The binder covers a mostly helical surface on a lipoprotein from Bacillales. Glutamates, an aspartate and several lysines surround an uncharged patch of tyrosine, proline, isoleucine and glycine, which runs out into a short loop. The binder is a 70-residue miniprotein that lays two helices across this surface.

Target sequence: MLNGFRVITSGVVLGAILLSGCNNSAEPDEAQQEKSPVMNENPDSNTGETQNAEVIKKGVGDVIQSIKGLESEISTEADSEKIQEMGKEISSTWDSIEKQVEGEYPNWYERIEKNLYPLIGESGNPDKDLEKIKRLSEATKEDLQLFLEEVR

Starting binder sequence: DLAEKIEEYLENKRYWGLFLLWDFQNALAKNPDPARRREIYRETARELRKFIERFARRGARLRREIEAAA

The predicted pose of the binder on its target:
């Protein structure tokens, strides 16, 4: 089931494995060997690490899609209330993974939030600067796309 | 550059605080019902707690980086 991924492959789909079936310990030997049907203590390699990677990848993709939705609204109606609501959705989506990202990739966490929080903040400004939101959207998506490659 | 990191931390904190304020004000303006307004207050308190915790973590990390550079 959720074990065995050493290279941080998909694991989230393995069921509610978010933290529930893992901890950050279980270190197998090389090649490591959680192999045996786990005859040693390792629940097959880095189960927690694999689950975190899959959660992070999905959440990053969801944040990117939320930002694309905001960009689409700006390009069409640019409705101020919808833009604010989409900023809340971006924030909520990021909230779902931000602790995991901070724990596993603290430098990427800070890099991403550099533009992500001004983006969210400006989306709620009653006198919002749409050009600034567009720039911050592009910069944040670029950081997230590069980060997604790091997690893969 | 640590000076730049300090500035970024403060700026991000400011933007999130403003978003919370603006979201709170907008929600209250739309909801005259007392039960709904109480709910808005509770939600805002929860969001404020998340804000406080998140920026406490980032601040502690920044402090450690500054200390490590000494």
């Amino acid at each position: 089931m959720l074990n065995g991924f050493r290279v941080i492959t998909s694991g989230v789909v393995l069921g509610a494995i978010l933290l529930s079936g893992c901890n950050n310990s279980a270190e197998p030997d090389e090649a490591q060997q959680e192999k045996s049907p786990v005859m040693n203590e390792n629940p097959d390699s880095n189960t927690g690490e694999t689950q975190n990677a899959e959660v992070i990848k999905k959440g990053v993709g969801d944040v990117i899609q939320s930002i694309k939705g905001l960009e689409s609204e700006i390009s069409t109606e640019a409705d101020s209330e919808k833009i604010q609501e989409m900023g809340k959705e971006i924030s909520s989506t990021w909230d779902s993974i931000e602790k995991q990202v901070e724990g596993e990739y603290p430098n990427w966490y800070e890099r991403i939030e550099k533009n992500l929080y001004p983006l969210i903040g400006e989306s709620g400004n009653p006198d919002k600067d749409l050009e600034k939101i567009k720039r911050l959207s592009e910069a944040t998506k670029e950081d997230l796309q590069l980060f997604l490659e790091e997690v893969r | 550059d640590l000076a730049e990191k300090i500035e970024e931390y403060l700026e991000n904190k400011r933007y999130w605080g403003l978003f919370l304020l603006w979201d709170f004000q907008n929600a209250l303006a739309k909801n005259p019902d007392p039960a709904r307004r109480r709910e808005i207050y509770r939600e805002t308190a929860r969001e404020l707690r998340k804000f406080i915790e998140r920026f406490a973590r980032r601040g502690a990390r920044l402090r450690r980086e500054i200390e490590a550079a000494a």

All structures here are computed, and every verdict on binding comes from calculation rather than experiment. Each mutant is made from the best design so far, called the reference, and is compared with it. The starting binder is the first reference, and edits are always to the binder.

Arg57Lys changes a residue on the binder's second helix that forms salt bridges with target Glu98 and Glu102, rests against the latter and lies close to the like charge of target Lys99. The mutant ranks worse, and no reliable bound arrangement is found for it. Since the charge is unchanged, the position probably depends on arginine's longer reach or its broad guanidinium group, which can engage two carboxylates at once.

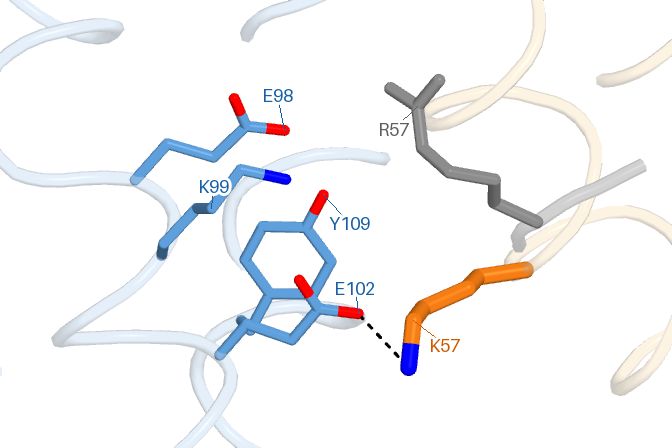
Arg57Lys is shown with target Glu98, Lys99, Glu102 and Tyr109, with the old side chain in gray, the new one in orange and target residues in blue. Here and below, any dashes link polar atoms that lie close in one sampled model; some don't hold up in repeat predictions, and the text doesn't count them.

Arg58Phe replaces the neighbouring arginine, which lies against target Tyr109 and pairs with target Glu113. The result is a poorer predicted binder. Its placement on the target is uncertain, so new contacts cannot be assigned. A phenyl ring could in principle stack with the tyrosine, but it has no charge to offer the glutamate, and that may be the greater loss.

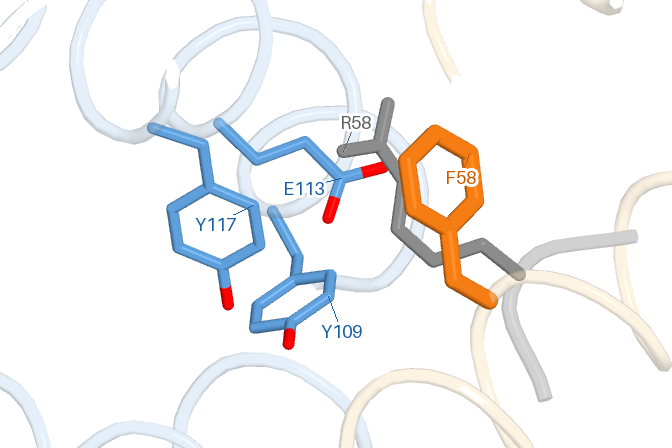
Arg58Phe is shown beside target Tyr109, Glu113 and Tyr117.

On the first helix, Trp22His puts a smaller ring where the tryptophan covers target Gly124, Asn125 and Pro126, at the passage from helix to loop. The modelled interaction gets weaker, and the complex is no longer predicted with confidence. Histidine is likely too small and polar to replace the broad indole face along this stretch.

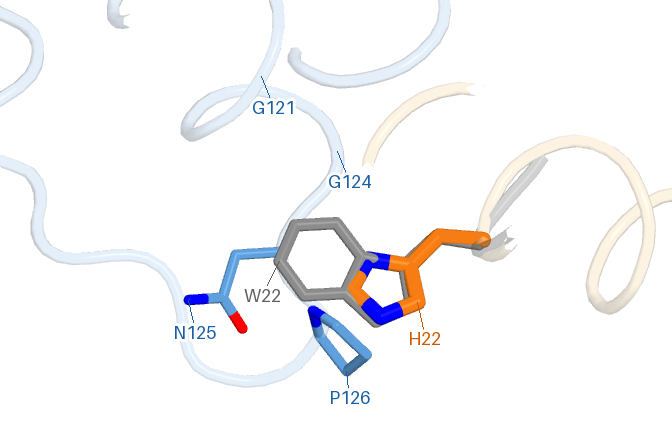
Trp22His, laid onto the reference pose, is shown with target Gly121, Gly124, Asn125 and Pro126.

Asp23Arg reverses the charge of a first-helix residue that touches target Lys88 and forms a salt bridge with it. This mutant is expected to be a stronger binder and becomes the reference. The arginine lies along target Gln84 and Lys88, despite the lysine's like charge. Elsewhere, binder Asn26 gains a hydrogen bond to target Gln84, and binder Trp16 reaches target Ser91 and Ile120. Binder Asn12 and Arg54 each lose a hydrogen bond, and binder Arg57 loses its packing against target Glu102. The long side chain and the added contacts along the first helix apparently outweigh these losses and the missing ion pair.

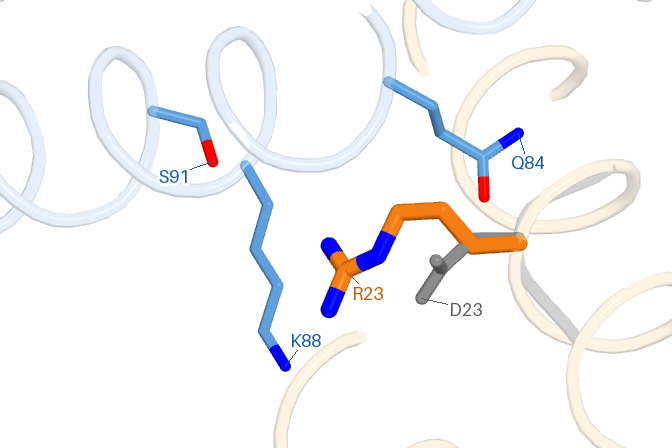
Asp23Arg is shown with target Gln84, Lys88 and Ser91, with the old binder laid onto the new pose.

Glu65Ile removes a negative charge near the end of the second helix, where it sits close to another on target Glu110. The mutant is inferior by the score. Isoleucine finds no lasting contact with the target, and binder Tyr15 loses touch with target Gly121. The contacts do not readily explain why relieving a repulsion fails to help, though a β-branched, nonpolar residue may be ill suited to an exposed helical site.

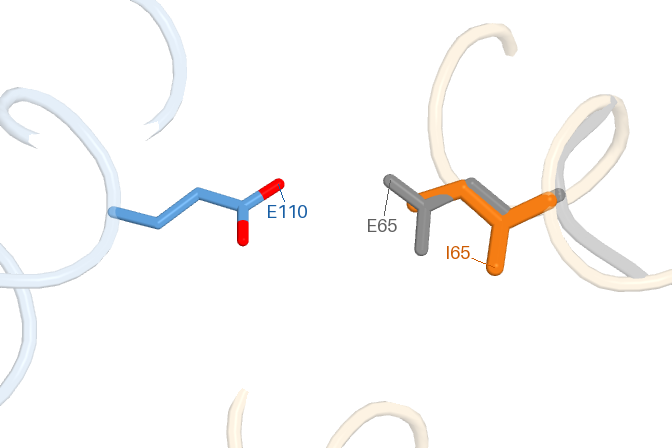
Glu65Ile is shown near target Glu110, with the old binder laid onto the new pose.

Arg23His exchanges the arginine lying along target Gln84 and Lys88 for a shorter, mostly neutral ring. It ranks worse, so Arg23 stays. Histidine touches the same two residues without the like-charge pairing, but the binder shifts. Its Trp16 leaves target Ser91 and Ile120 and its Phe19 leaves target Gly87, while its Arg54 regains a hydrogen bond to target Tyr117. This suggests that arginine's value at position 23 lies partly in how the rest of the helix is seated.

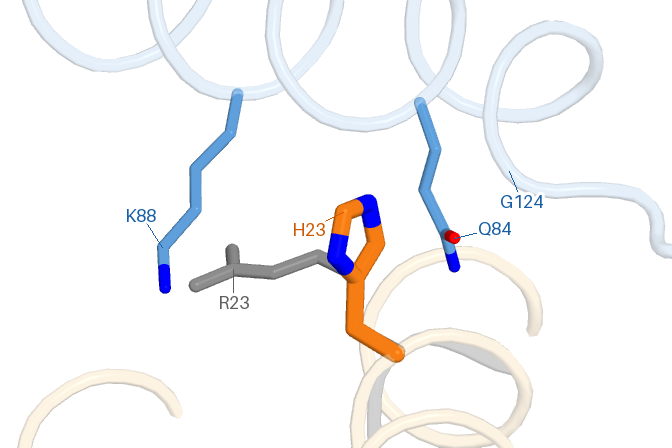
Arg23His is shown with target Gln84, Lys88 and Gly124, with the old binder laid onto the new pose.

Arg54Tyr alters a second-helix residue that bridges target Asp95 and Glu98 while leaning on target Tyr117. The mutant is a far poorer predicted binder, with no dependable pose. Tyrosine can form neither salt bridge, and its rigid ring probably fits badly where a flexible cation meets two acids.

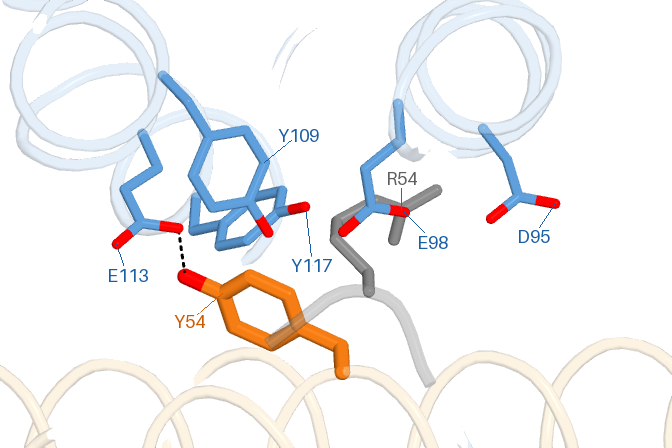
Arg54Tyr is shown among target Asp95, Glu98, Tyr109, Glu113 and Tyr117.

Asn12Leu changes a first-helix residue whose only steady contact in the reference is with target Tyr117. The modelled interaction gets stronger, and the edit is carried forward with Arg23. Leucine keeps the tyrosine contact and also nestles against target Glu113, Lys114 and Pro118. It likely fills this space better than the short asparagine, offering more aliphatic carbon to the rings and to the stems of the charged side chains.

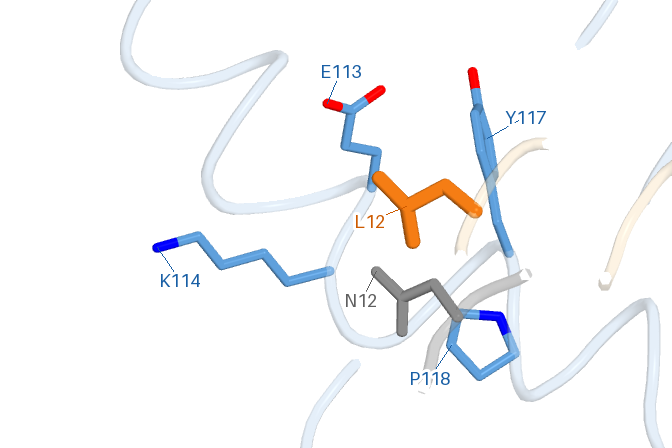
Asn12Leu is shown against target Glu113, Lys114, Tyr117 and Pro118.

Asn26Ala removes the first-helix amide that hydrogen-bonds to target Gln84. The mutant ranks about level with the reference and is not kept. Alanine only grazes the glutamine, and the binder moves: its Phe19 trades target Gly124 for Ser91, and its Arg23 comes off target Gln84. The hydrogen bond seems to be worth little, or its loss may be offset by alanine's preference for helices.

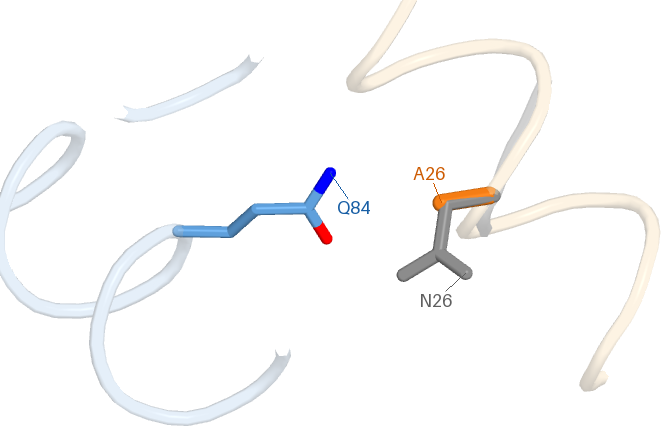
Asn26Ala is shown beside target Gln84, with the old binder laid onto the new pose.

Tyr15Leu replaces a first-helix ring that sits on target Pro118 and Gly121 and hydrogen-bonds to target Lys132. Predicted binding is essentially unchanged, and the reference keeps its tyrosine. In a shifted pose, leucine retains only the proline contact. Nonpolar cover for that proline may be most of what the position needs to supply.

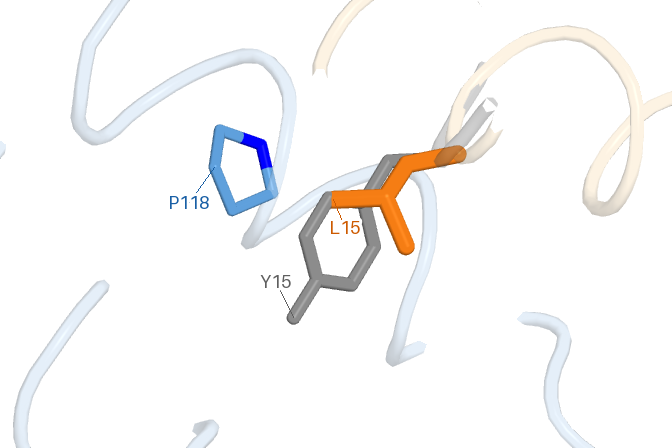
Tyr15Leu is shown against target Pro118, with the old binder laid onto the new pose.

Lys13Ser shortens a first-helix residue that has no consistent partner on the target. The mutant ranks far worse. Serine has no partner either, although the binder settles differently, so direct contacts do not explain the result. The lysine may matter through its charge or through its support of the binder's own structure.

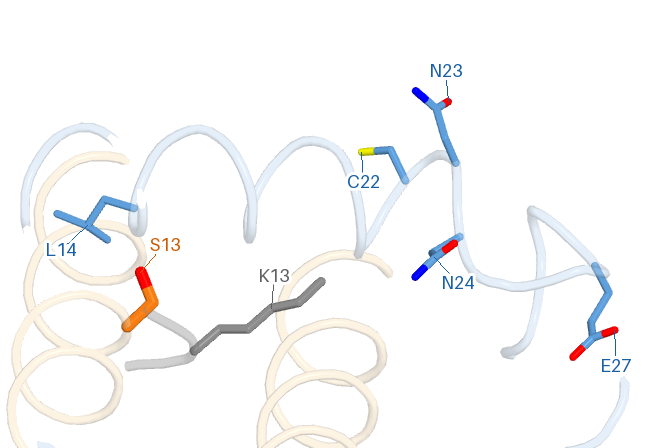
Lys13Ser is shown with target Leu14, Cys22, Asn23, Asn24 and Glu27.

Lys50Arg swaps one cation for another on the second helix, where the lysine both touches target Asp95 and forms a salt bridge with it. The two designs are comparable by the score, and Lys50 stays. Arginine keeps the bridge, while the pose shifts and binder Arg58 loses an ion pair with target Glu110. Either positive side chain appears adequate for this single acidic partner.

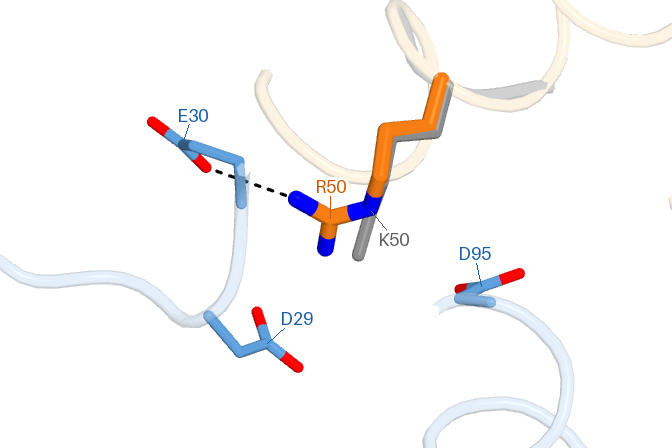
Lys50Arg is shown with target Asp29, Glu30 and Asp95, with the old binder laid onto the new pose.

Arg54Lys makes the opposite swap one turn along, at the arginine that pairs with target Asp95 and Glu98 and contacts target Tyr117. The mutant is expected to be a much weaker binder. Lysine holds on to the glutamate and the tyrosine but loses the aspartate. The binder also shifts, and its Leu12, Trp16 and Phe19 lose target Glu113, Ile120 and Gly87, respectively. Together with Arg54Tyr, this suggests that a guanidinium spanning both acids helps to position the whole binder.

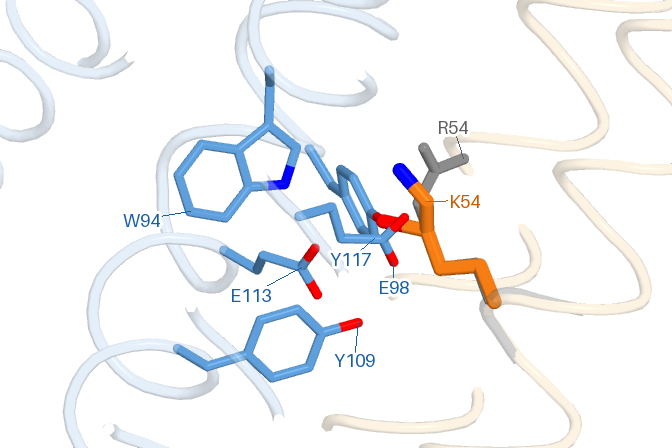
Arg54Lys is shown among target Trp94, Glu98, Tyr109, Glu113 and Tyr117, with the old binder laid onto the new pose.

Lys13Ala puts a methyl side chain in place of the first-helix lysine that lacks any steady target contact. The modelled interaction gets much weaker, and the binder cannot be placed with confidence. Alanine favors helices, so serine's low helix propensity is unlikely to be the whole explanation for Lys13Ser. Both edits remove a long, positive side chain, but the contacts do not reveal why that matters.

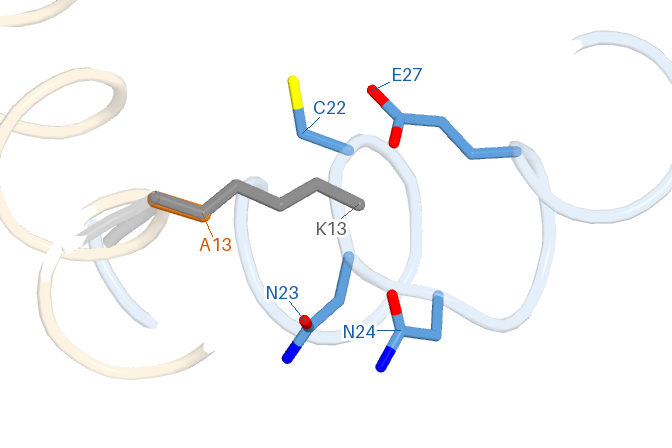
Lys13Ala, laid onto the reference pose, is shown with target Cys22, Asn23, Asn24 and Glu27.

Lys30Tyr changes the end of the first helix, where the lysine lies against target Glu81 and pairs with its charge. This mutant is far inferior by the score and yields no trustworthy model of the complex. The salt bridge may secure this edge of the interface in a way that a neutral ring cannot.

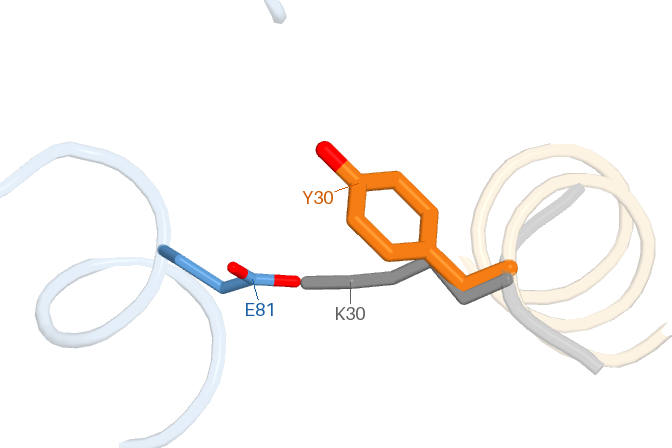
Lys30Tyr, laid onto the reference pose, is shown beside target Glu81.

Leu21Trp enlarges a first-helix residue that makes no regular contact with the target. It gives a much poorer predicted binder, whose position on the target is unresolved. No lost contact of the leucine accounts for this. One possibility is that the bulky indole disturbs the binder's own packing, and with it the presentation of its helices.

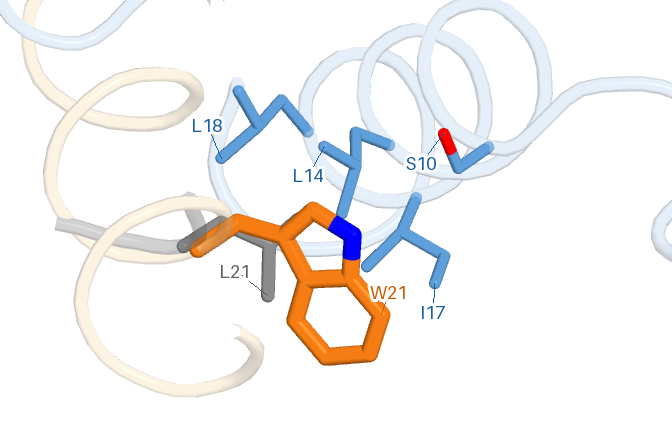
Leu21Trp, laid onto the reference pose, is shown with target Ser10, Leu14, Ile17 and Leu18.

Trp16Met replaces a large ring in the middle of the first helix that touches target Ser91, Trp94, Tyr117 and Ile120. The mutant ranks far better and becomes the reference. Methionine touches only target Tyr117 and Ile120, but the pose adjusts, and binder Arg54 now lies snugly against target Glu98. A slim, flexible, nonpolar side chain probably lets the helices settle more comfortably than the rigid indole does, even though it reaches fewer residues.

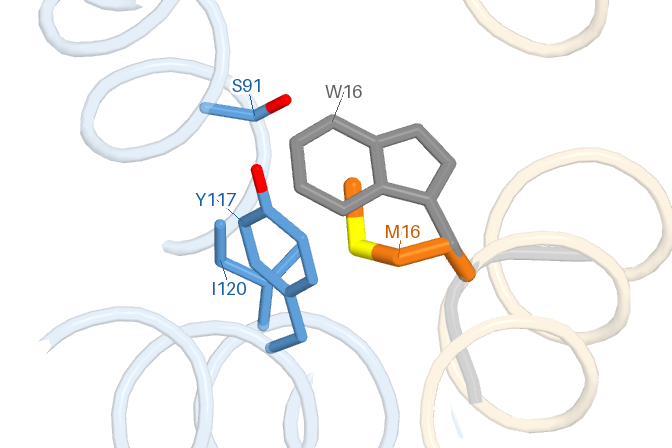
Trp16Met is shown with target Ser91, Tyr117 and Ile120, with the old binder laid onto the new pose.

Leu12Glu introduces a negative charge where the leucine sits among target Glu113, Lys114, Tyr117 and Pro118. The modelled interaction stays about the same, and Leu12 is retained. Glutamate lies against target Lys114 and Tyr117, near the like charge of target Glu113. As the pose shifts, binder Arg54 gains a hydrogen bond to target Tyr117, binder Arg58 trades target Glu110 for Tyr109, and binder Arg57 loses its packing against target Glu102. Glutamate's methylene groups may stand in for part of the leucine, so the site does not seem to require a wholly nonpolar residue.

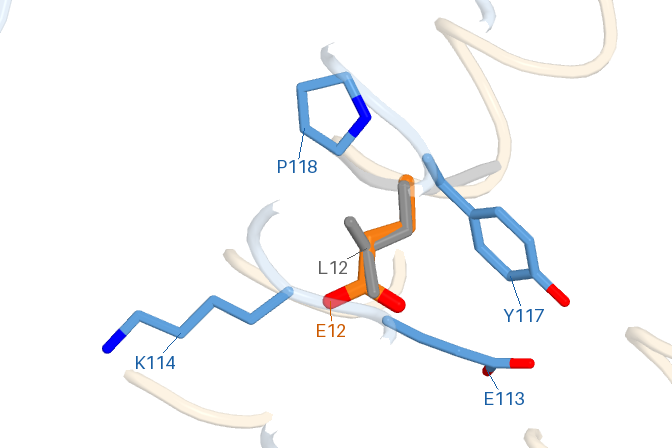
Leu12Glu is shown with target Glu113, Lys114, Tyr117 and Pro118, with the old binder laid onto the new pose.

The best design overall carries Asn12Leu, Trp16Met and Asp23Arg. It ranks far better than the starting binder, and its interface is predicted with confidence.

Final binder sequence: DLAEKIEEYLELKRYMGLFLLWRFQNALAKNPDPARRREIYRETARELRKFIERFARRGARLRREIEAAA

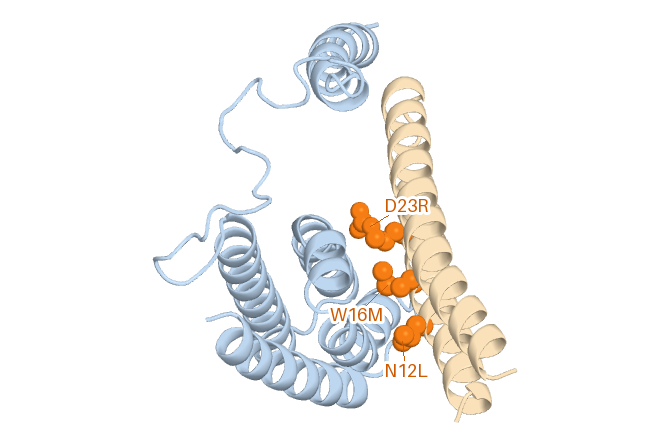
The whole final complex is shown with the target in pale blue, the binder in pale orange and the side chains that differ from the start as orange spheres.

Against this target, the predictions favor a binder with one helix that fits the uncharged patch and another that presents positive charges to the acids beside it. On the first helix, they prefer flexible methionine to tryptophan at position 16, facing target Tyr117 and Ile120. Position 12 does best with some aliphatic length, from leucine or, about equally, glutamate. A broad ring is favored at 22, over the target's loop, as are arginine at 23, along target Gln84 and Lys88, and lysine at 30, opposite target Glu81. In the final model, binder Arg23 also pairs with target Glu85. Binder Phe19 covers the target's glycines and Ile120, although no mutant tests it. Positions 15 and 26 can each give up a hydrogen bond at little predicted cost.

On the second helix, the predictions favor arginine at 54 for target Asp95 and Glu98, at 57 for target Glu98 and Glu102, and at 58 for target Glu110 and Glu113, while position 50 accepts lysine or arginine. They argue against lysine at 54 or 57, aromatic replacements at 30, 54 or 58, and histidine at 22 or 23. They also disfavor trimming binder Lys13, enlarging binder Leu21 to tryptophan or changing binder Glu65 to isoleucine, so a residue with no favorable target contact should not be assumed free to change.